Interviewer: A valine sits in a short loop between two helices of our target, a DUF3813 family protein from Bacillaceae. The target sequence is: MSNQLLQEARTAVELAEQMTQHAVTPEEMQAAQIQVEKARNNLLSAFANSTTAQKEQLEEIQQSLNQIDNEYQ

The starting design, an 89-residue minibinder, is: PSELEKELRPLARAILYHMRKGNKEKQMKILDKVLKLRAFSTFIIILKSFTYEALSKLRASGAPKEDIEATERALKTAKEIEKKYGGSN

Computed backbone of the complex, before any changes:
Amino acid sequence: MSNQLLQEARTAVELAEQMTQHAVTPEEMQAAQIQVEKARNNLLSAFANSTTAQKEQLEEIQQSLNQIDNEYQ
Amino acid sequence: PSELEKELRPLARAILYHMRKGNKEKQMKILDKVLKLRAFSTFIIILKSFTYEALSKLRASGAPKEDIEATERALKTAKEIEKKYGGSN
């Protein structure tokens, strides 16, 4: 059971949120977009190694990431 | 920040991004959304604030001239829409 992967995904999404909220320059916006992609990869790994109980939390984290991603559309 | 501001900030970041890229279609989509929310006066304050913050950071860091110029164009566009829609909601 990999609670570590779940927590890594949560942390990566929280960082993506913080970076997006403060991004105003092109470099800052690009860095936030890169962090979103990193967080997406962390989520994929966490889902692949999750228990049924962990999947509910991962789905909530995924929804948070999807909201951030939508800002870049 | 108020709930309105929380809704408007992502829109201000998005329009700034598209103003830099010169994507007028995306700019108008975002502006239409803001006008439908009857939130233009708050939105334009937020957009100008983000744009001035960006210029301050870019100039202080010695950023590429390209980035400064694109952000200056975005500020000019923001002032133009302020003149056109200022006094509306």
């Amino acid at each position: 059971m990999s609670n570590q992967l779940l927590q890594e995904a949560r942390t990566a999404v929280e960082l993506a949120e913080q970076m997006t909220q403060h991004a105003v320059t092109p470099e800052e916006m690009q860095a936030a977009q890169i962090q979103v992609e990193k967080a997406r990869n962390n989520l994929l790994s966490a889902f692949a190694n999750s228990t049924t109980a962990q999947k509910e939390q991962l789905e909530e984290i995924q929804q948070s990431l999807n909201q951030i991603d939508n800002e870049y559309q | 920040p108020s709930e309105l501001e929380k809704e408007l900030r992502p829109l201000a970041r998005a329009i700034l991004y598209h103003m830099r890229k010169g994507n007028k279609e995306k700019q108008m989509k975002i502006l239409d959304k803001v006008l439908k929310l009857r939130a233009f006066s708050t939105f334009i304050i937020i957009l100008k604030s983000f744009t001035y913050e960006a210029l301050s950071k870019l100039r202080a860091s010695g950023a590429p001239k390209e980035d400064i110029e694109a952000t200056e164009r975005a500020l000019k566009t923001a002032k133009e829409i302020e003149k056109k829609y200022g006094g509306s909601n």

How does the binder meet that valine?

Designer: Its third helix lies against the target's Val24 and neighbouring Thr25, while its first helix reaches the target's Gln21, Met29 and Glu71. Every structure and outcome we discuss is a computational prediction, not a measurement.

Interviewer: The first trial is R38K, in a binder loop. What happens?

Designer: It ranks about level with the parent sequence, meaning the best design so far. Neither arginine nor lysine makes a lasting target contact here, and the change is not kept.

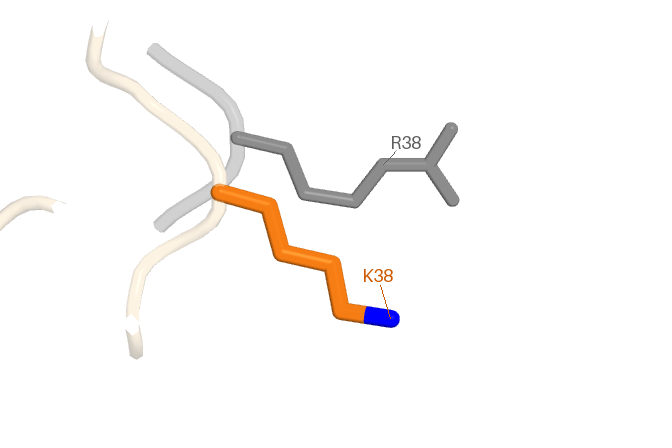
R38K has no target residue near enough to draw; close-ups show the old side chain in gray, the new in orange and target residues in blue. The close-ups each come from a single predicted structure, whose polar contacts are dashed; the discussion ignores those that don't recur across predictions.

Interviewer: What about E53D/K57V, on the third helix?

Designer: Predicted affinity is far lower. In the parent sequence both residues rest against the target's Val24, and Lys57 also touches Thr25 and forms a salt bridge with Glu28. The variant has no reliable bound pose. Shorter side chains may fail to reach the loop, and valine cannot pair with an acid, but the two effects are inseparable here.

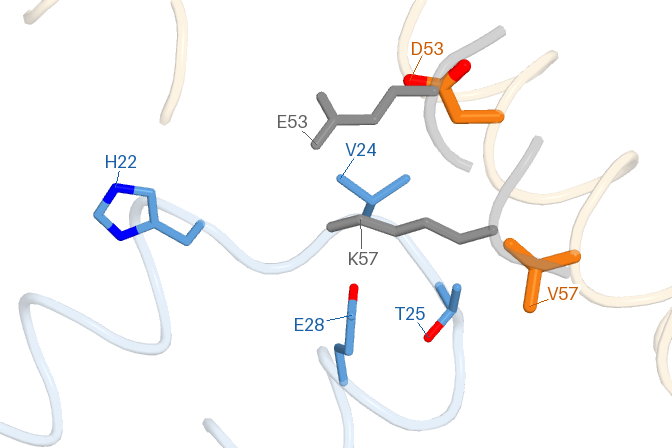
E53D/K57V with the target's His22, Val24, Thr25 and Glu28.

Interviewer: And F50W, on the same helix?

Designer: It ranks lower. Tryptophan meets the target's Val24 just as phenylalanine does, and the binder's Arg13 even gains a hydrogen bond to the target's Ala23 backbone. The contacts don't explain the decline.

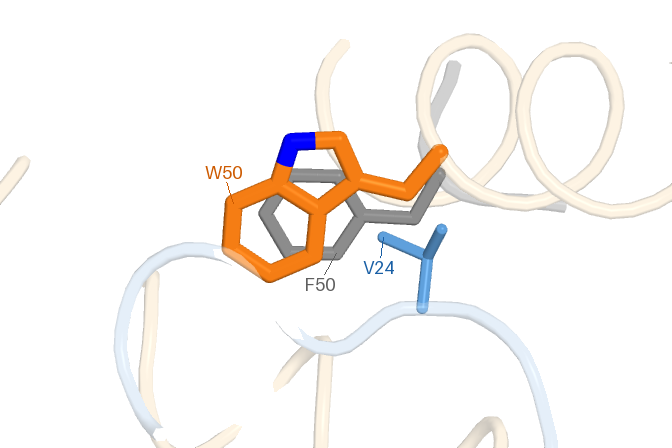
F50W beside the target's Val24.

Interviewer: How does K57R/K79E fare?

Designer: The predicted effect is neutral, so neither change is kept. Arg57 preserves lysine's packing and its salt bridge to the target's Glu28, adding a hydrogen bond to the His22 backbone. Position 79, on the fourth helix, stays clear of the target. Either long, positive side chain seems to suit position 57.

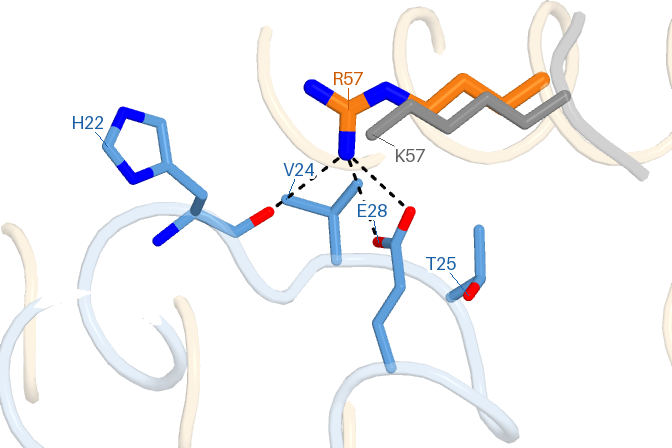
K57R with the target's His22, Val24, Thr25 and Glu28.

Interviewer: Next is Y17R/L58Q, on the first and third helices.

Designer: That is expected to be a much weaker binder. The parent sequence lays Tyr17 against the target's Met29 and Leu58 against Thr25 and Pro26, whereas the variant cannot be placed with confidence. Replacing a ring and a greasy side chain with polar ones plausibly spoils this packing, though either change could be responsible.

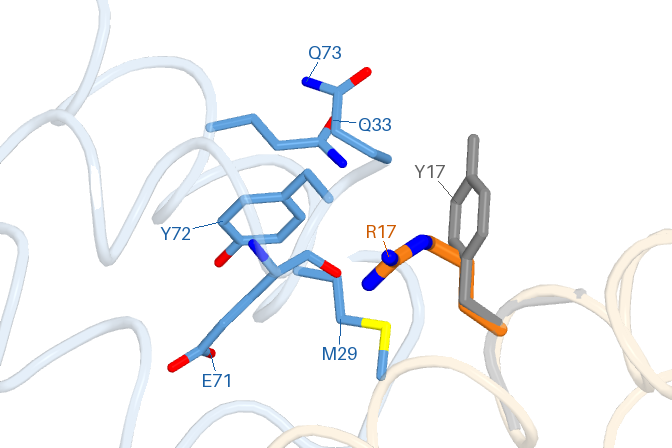
Y17R, laid onto the earlier design's pose, with the target's Met29, Gln33, Glu71, Tyr72 and Gln73.

Interviewer: What does A14E do on the first helix?

Designer: It is inferior by the score. Alanine only grazes the target's Glu71, and glutamate brushes both Asn70 and Glu71 without packing firmly. Bringing one acid near another is the likely cost.

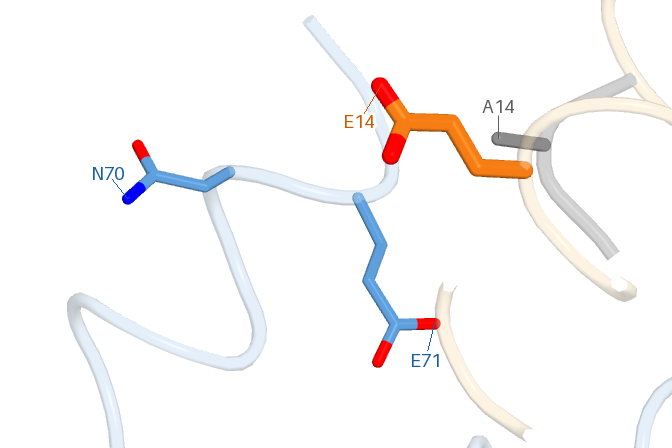
A14E near the target's Asn70 and Glu71.

Interviewer: And P10R, a turn earlier?

Designer: Predicted affinity is essentially unchanged. Proline rests on the target's Glu71, and arginine touches both Glu71 and Gln67. Despite the opposite charges, no salt bridge appears, and the parent sequence stays.

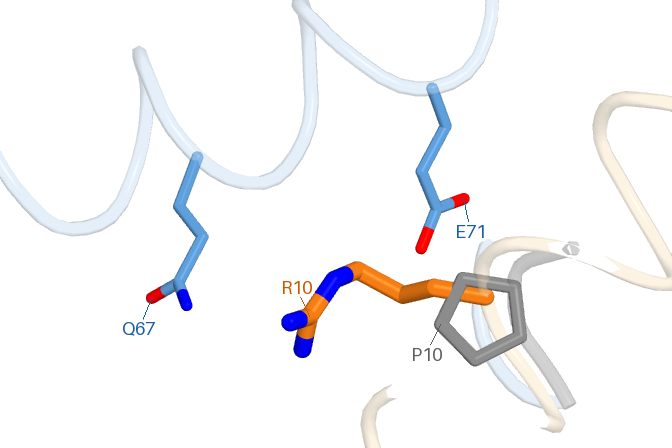
P10R with the target's Gln67 and Glu71.

Interviewer: What comes of L58Y?

Designer: It ranks far lower. Leucine fits against the target's Thr25 and Pro26, but with tyrosine no dependable pose emerges. The ring may be too bulky. Taken with the trial containing glutamine here, this suggests a preference for a moderately sized, nonpolar side chain.

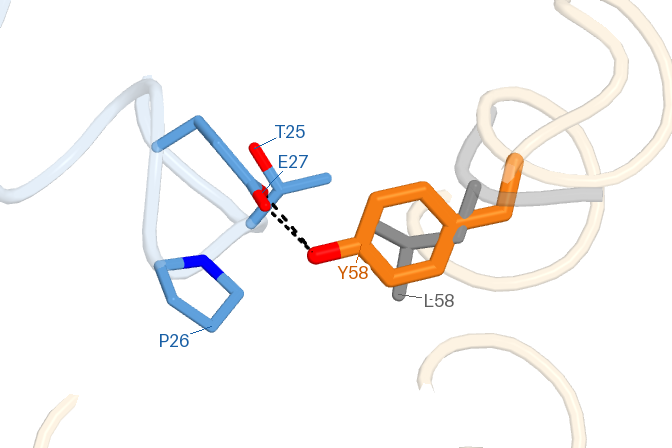
L58Y with the target's Thr25, Pro26 and Glu27.

Interviewer: On the second helix, what about K26N?

Designer: The predicted effect is negative. Lysine donates a hydrogen bond to the backbone of the target's Gln73, and asparagine, probably too short, loses touch with the target. The salt bridge between the binder's Arg13 and the target's Glu71 also disappears.

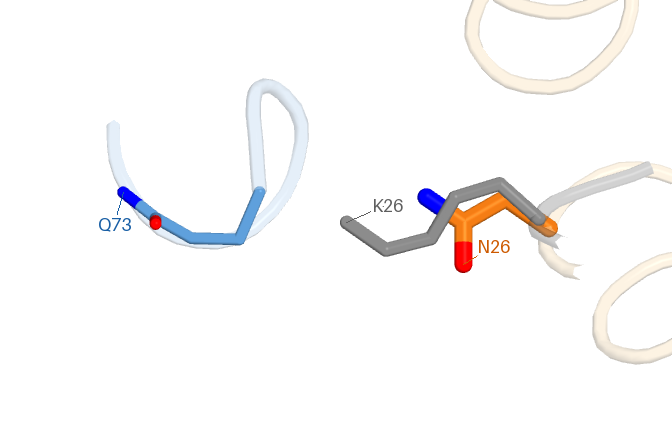
K26N near the target's Gln73.

Interviewer: Back on the third helix, how does E53R turn out?

Designer: It is far inferior by the score. Glutamate lies along the target's Val24, while the arginine variant has no convincing bound arrangement. The added length might crowd the loop, or the reversed charge might disturb the binder itself near Lys57.

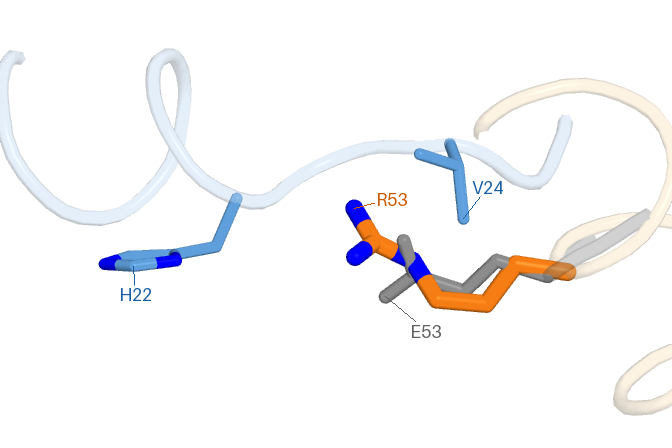
E53R with the target's His22 and Val24.

Interviewer: Then R20N/K26E, on the first and second helices?

Designer: Predicted affinity is much lower. The binder's Arg20 hydrogen-bonds to the target's Val24 backbone and covers Thr25 and Pro26, but asparagine merely skims Pro26. Glu26 on the binder cannot donate lysine's hydrogen bond and hardly reaches the target's Gln73. The binder's Asp67 also comes off Pro26. Both changes probably matter, though their shares are unknown.

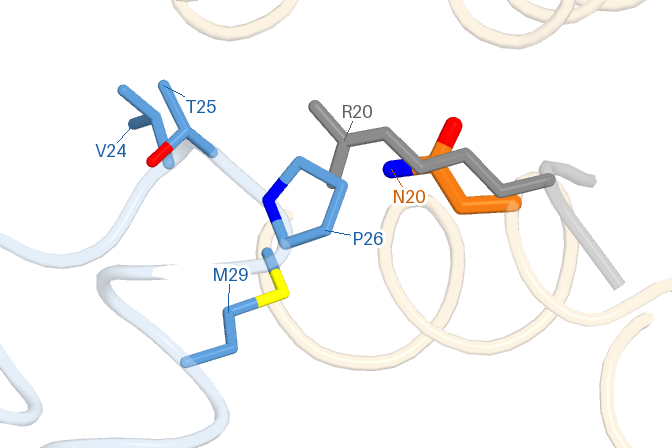
R20N with the target's Val24, Thr25, Pro26 and Met29.

Interviewer: What is the outcome for E53P?

Designer: We expect a far weaker binder. Glutamate's contact with the target's Val24 gives way to an uncertain pose. Proline lacks the backbone hydrogen a helix needs, so it may distort this one. With aspartate and arginine also appearing in poorly ranked variants, glutamate's particular length and charge may both count.

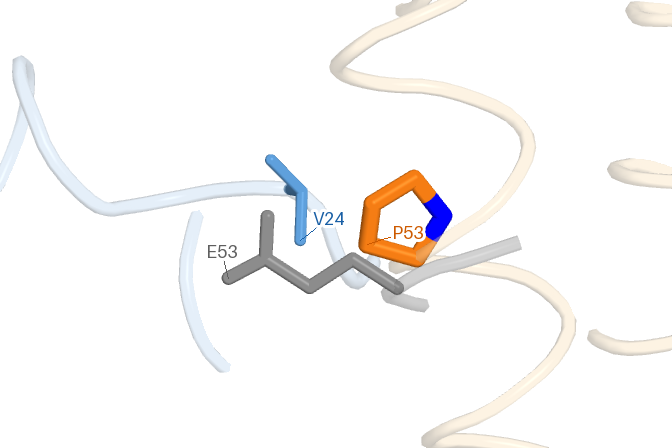
E53P beside the target's Val24.

Interviewer: And R13E, on the first helix?

Designer: The predicted effect is strongly negative. Arginine lies against the target's Thr20 and Gln21, hydrogen-bonds to their backbones and pairs with Glu71. The variant yields no trustworthy pose. Glutamate cannot donate those bonds and would be expected to repel Glu71.

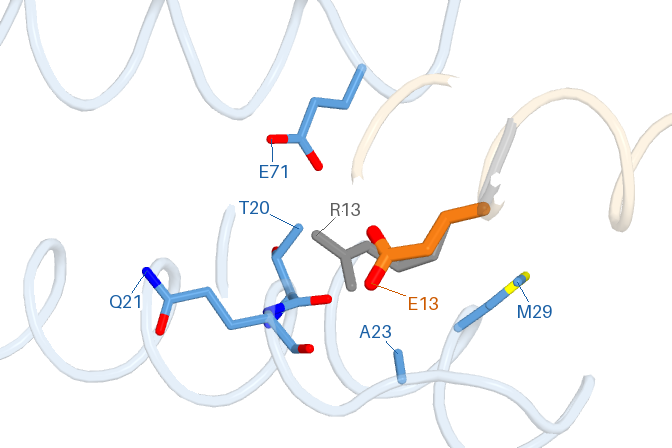
R13E, laid onto the earlier design's pose, with the target's Thr20, Gln21, Ala23, Met29 and Glu71.

Interviewer: How about R20Y?

Designer: It ranks higher and becomes the parent sequence. Tyrosine retains the hydrogen bond to the target's Val24 backbone and the packing on Thr25 and Pro26, and now also presses against Val24 and Met29. A broad ring with a hydroxyl seems well matched to this largely nonpolar patch, which the short asparagine scarcely reaches.

Other contacts shift too. The binder's Arg13 gives up its bonds to the target's Thr20 and Glu71, instead bonding to the Ala23 backbone and leaning on His22. The binder's His18 gains a hydrogen bond to the target's Tyr72 backbone, and Leu58 leaves Pro26.

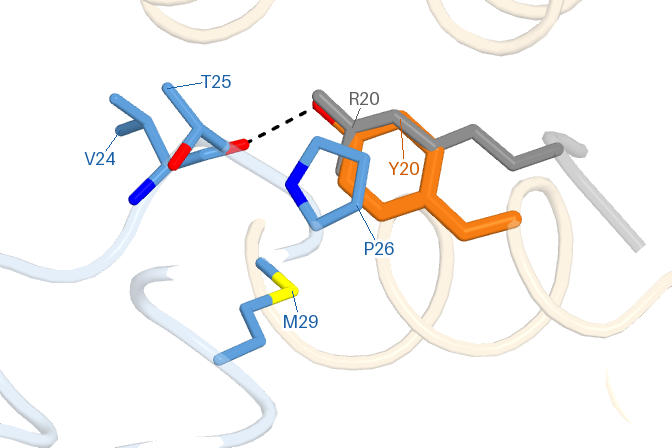
R20Y with the target's Val24, Thr25, Pro26 and Met29.

Interviewer: With Tyr20 in place, what does R13F/Y17W do?

Designer: It is expected to be a weaker binder. Phe13 touches the target's Gln21 and Ala23 but cannot make arginine's hydrogen bonds to their backbones. Trp17 keeps tyrosine's contacts with the target's Met29 and Tyr72 and adds Gln30 and Gln33. Around the target's Glu71, the binder's Pro10 lets go, Lys33 forms a salt bridge, and His18 moves its backbone bond there from Tyr72. Losing arginine's bonds may outweigh the gains, which would fit R13E, but neither change is isolated.

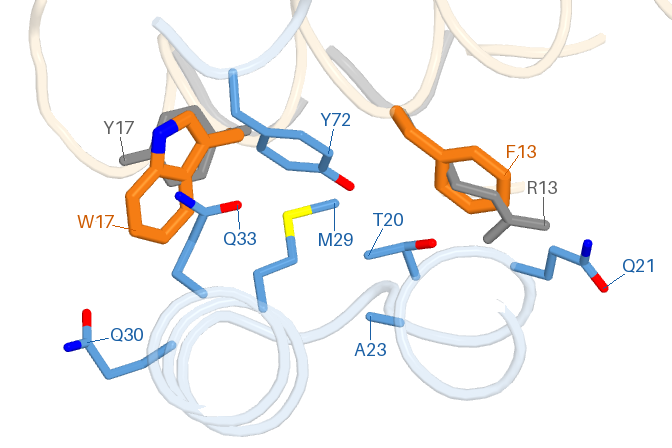
R13F/Y17W with the target's Thr20, Gln21, Ala23, Met29, Gln30, Gln33 and Tyr72.

Interviewer: And P10V/A60K, on the first and third helices?

Designer: Predicted affinity is far higher, and both changes join Tyr20 in the parent sequence. Val10 only brushes the target's Glu71 and Tyr72, where proline sits firmly on Glu71, and position 60 has no stable target contact before or after. The gains lie elsewhere: the binder's Leu11 and Ala14 settle on Glu71 and Tyr17 reaches the target's Gln33, although His18 loses its bond to Tyr72.

Removing proline might let the first helix seat better, but P10R removes it from the earlier parent sequence without benefit. The credit therefore belongs to the pair, and the cause is uncertain.

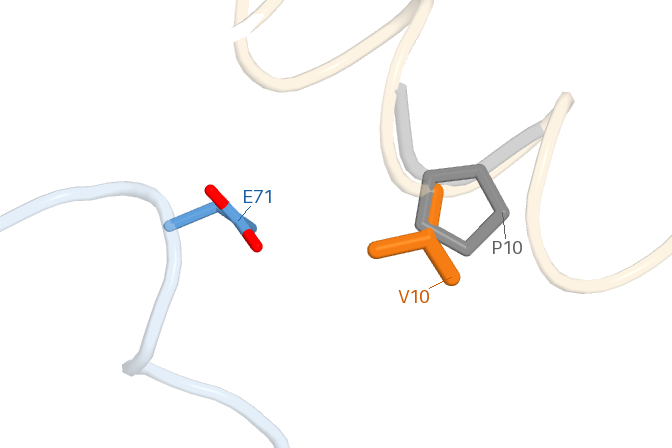
P10V near the target's Glu71.

Interviewer: What about T71F, on the binder's fourth helix?

Designer: It ranks far lower and is not kept. Threonine just grazes the target's Pro26, whereas phenylalanine packs against it. However, the binder's Tyr20 loses its hydrogen bond to the target's Val24, and Arg13 trades its hold on His22 and Ala23 for a bond to the Thr20 backbone. The ring seems to gain its contact by nudging the loop out of position.

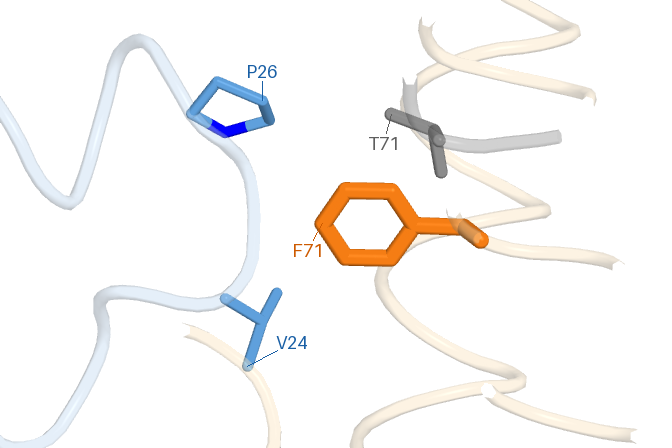
T71F with the target's Val24 and Pro26.

Interviewer: Which design comes out best overall?

Designer: The one carrying P10V/R20Y/A60K, which ranks far higher than the start and has a confidently predicted interface. Its sequence is: PSELEKELRVLARAILYHMYKGNKEKQMKILDKVLKLRAFSTFIIILKSFTYEALSKLRKSGAPKEDIEATERALKTAKEIEKKYGGSN

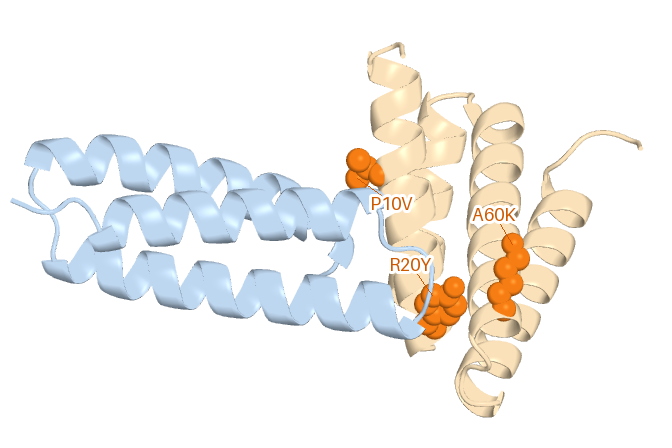
The whole final complex, with the target in pale blue, the binder in pale orange and side chains that differ from the start as orange spheres.

Interviewer: So what does this target want from a binder?

Designer: The predictions favor close coverage of the target's Val24, Thr25, Pro26 and Met29, with hydrogen bonds to the loop's backbone. On the binder, Tyr20 supplies both packing and a bond, Arg13 bonds to the backbone of the target's Gln21 and Ala23, and Leu16 and aromatic Tyr17 cover Met29. Phe50, Glu53, Ala54 and Leu58 line the loop, with lysine or arginine at 57 pairing with the target's Glu28.

At the target's far end, they favor the binder's Leu11, small Ala14, His18 and Lys33 around Glu71 and Tyr72, with the long Lys26 reaching Gln73. Val10 and Lys60 are supported only together.

They disfavor acids at binder positions 13 and 14, a shorter side chain at 26, the replacements tried for Glu53, and extra bulk at 50, 58 or 71. An added contact is no guarantee of higher predicted affinity, especially when it costs a hydrogen bond to the loop.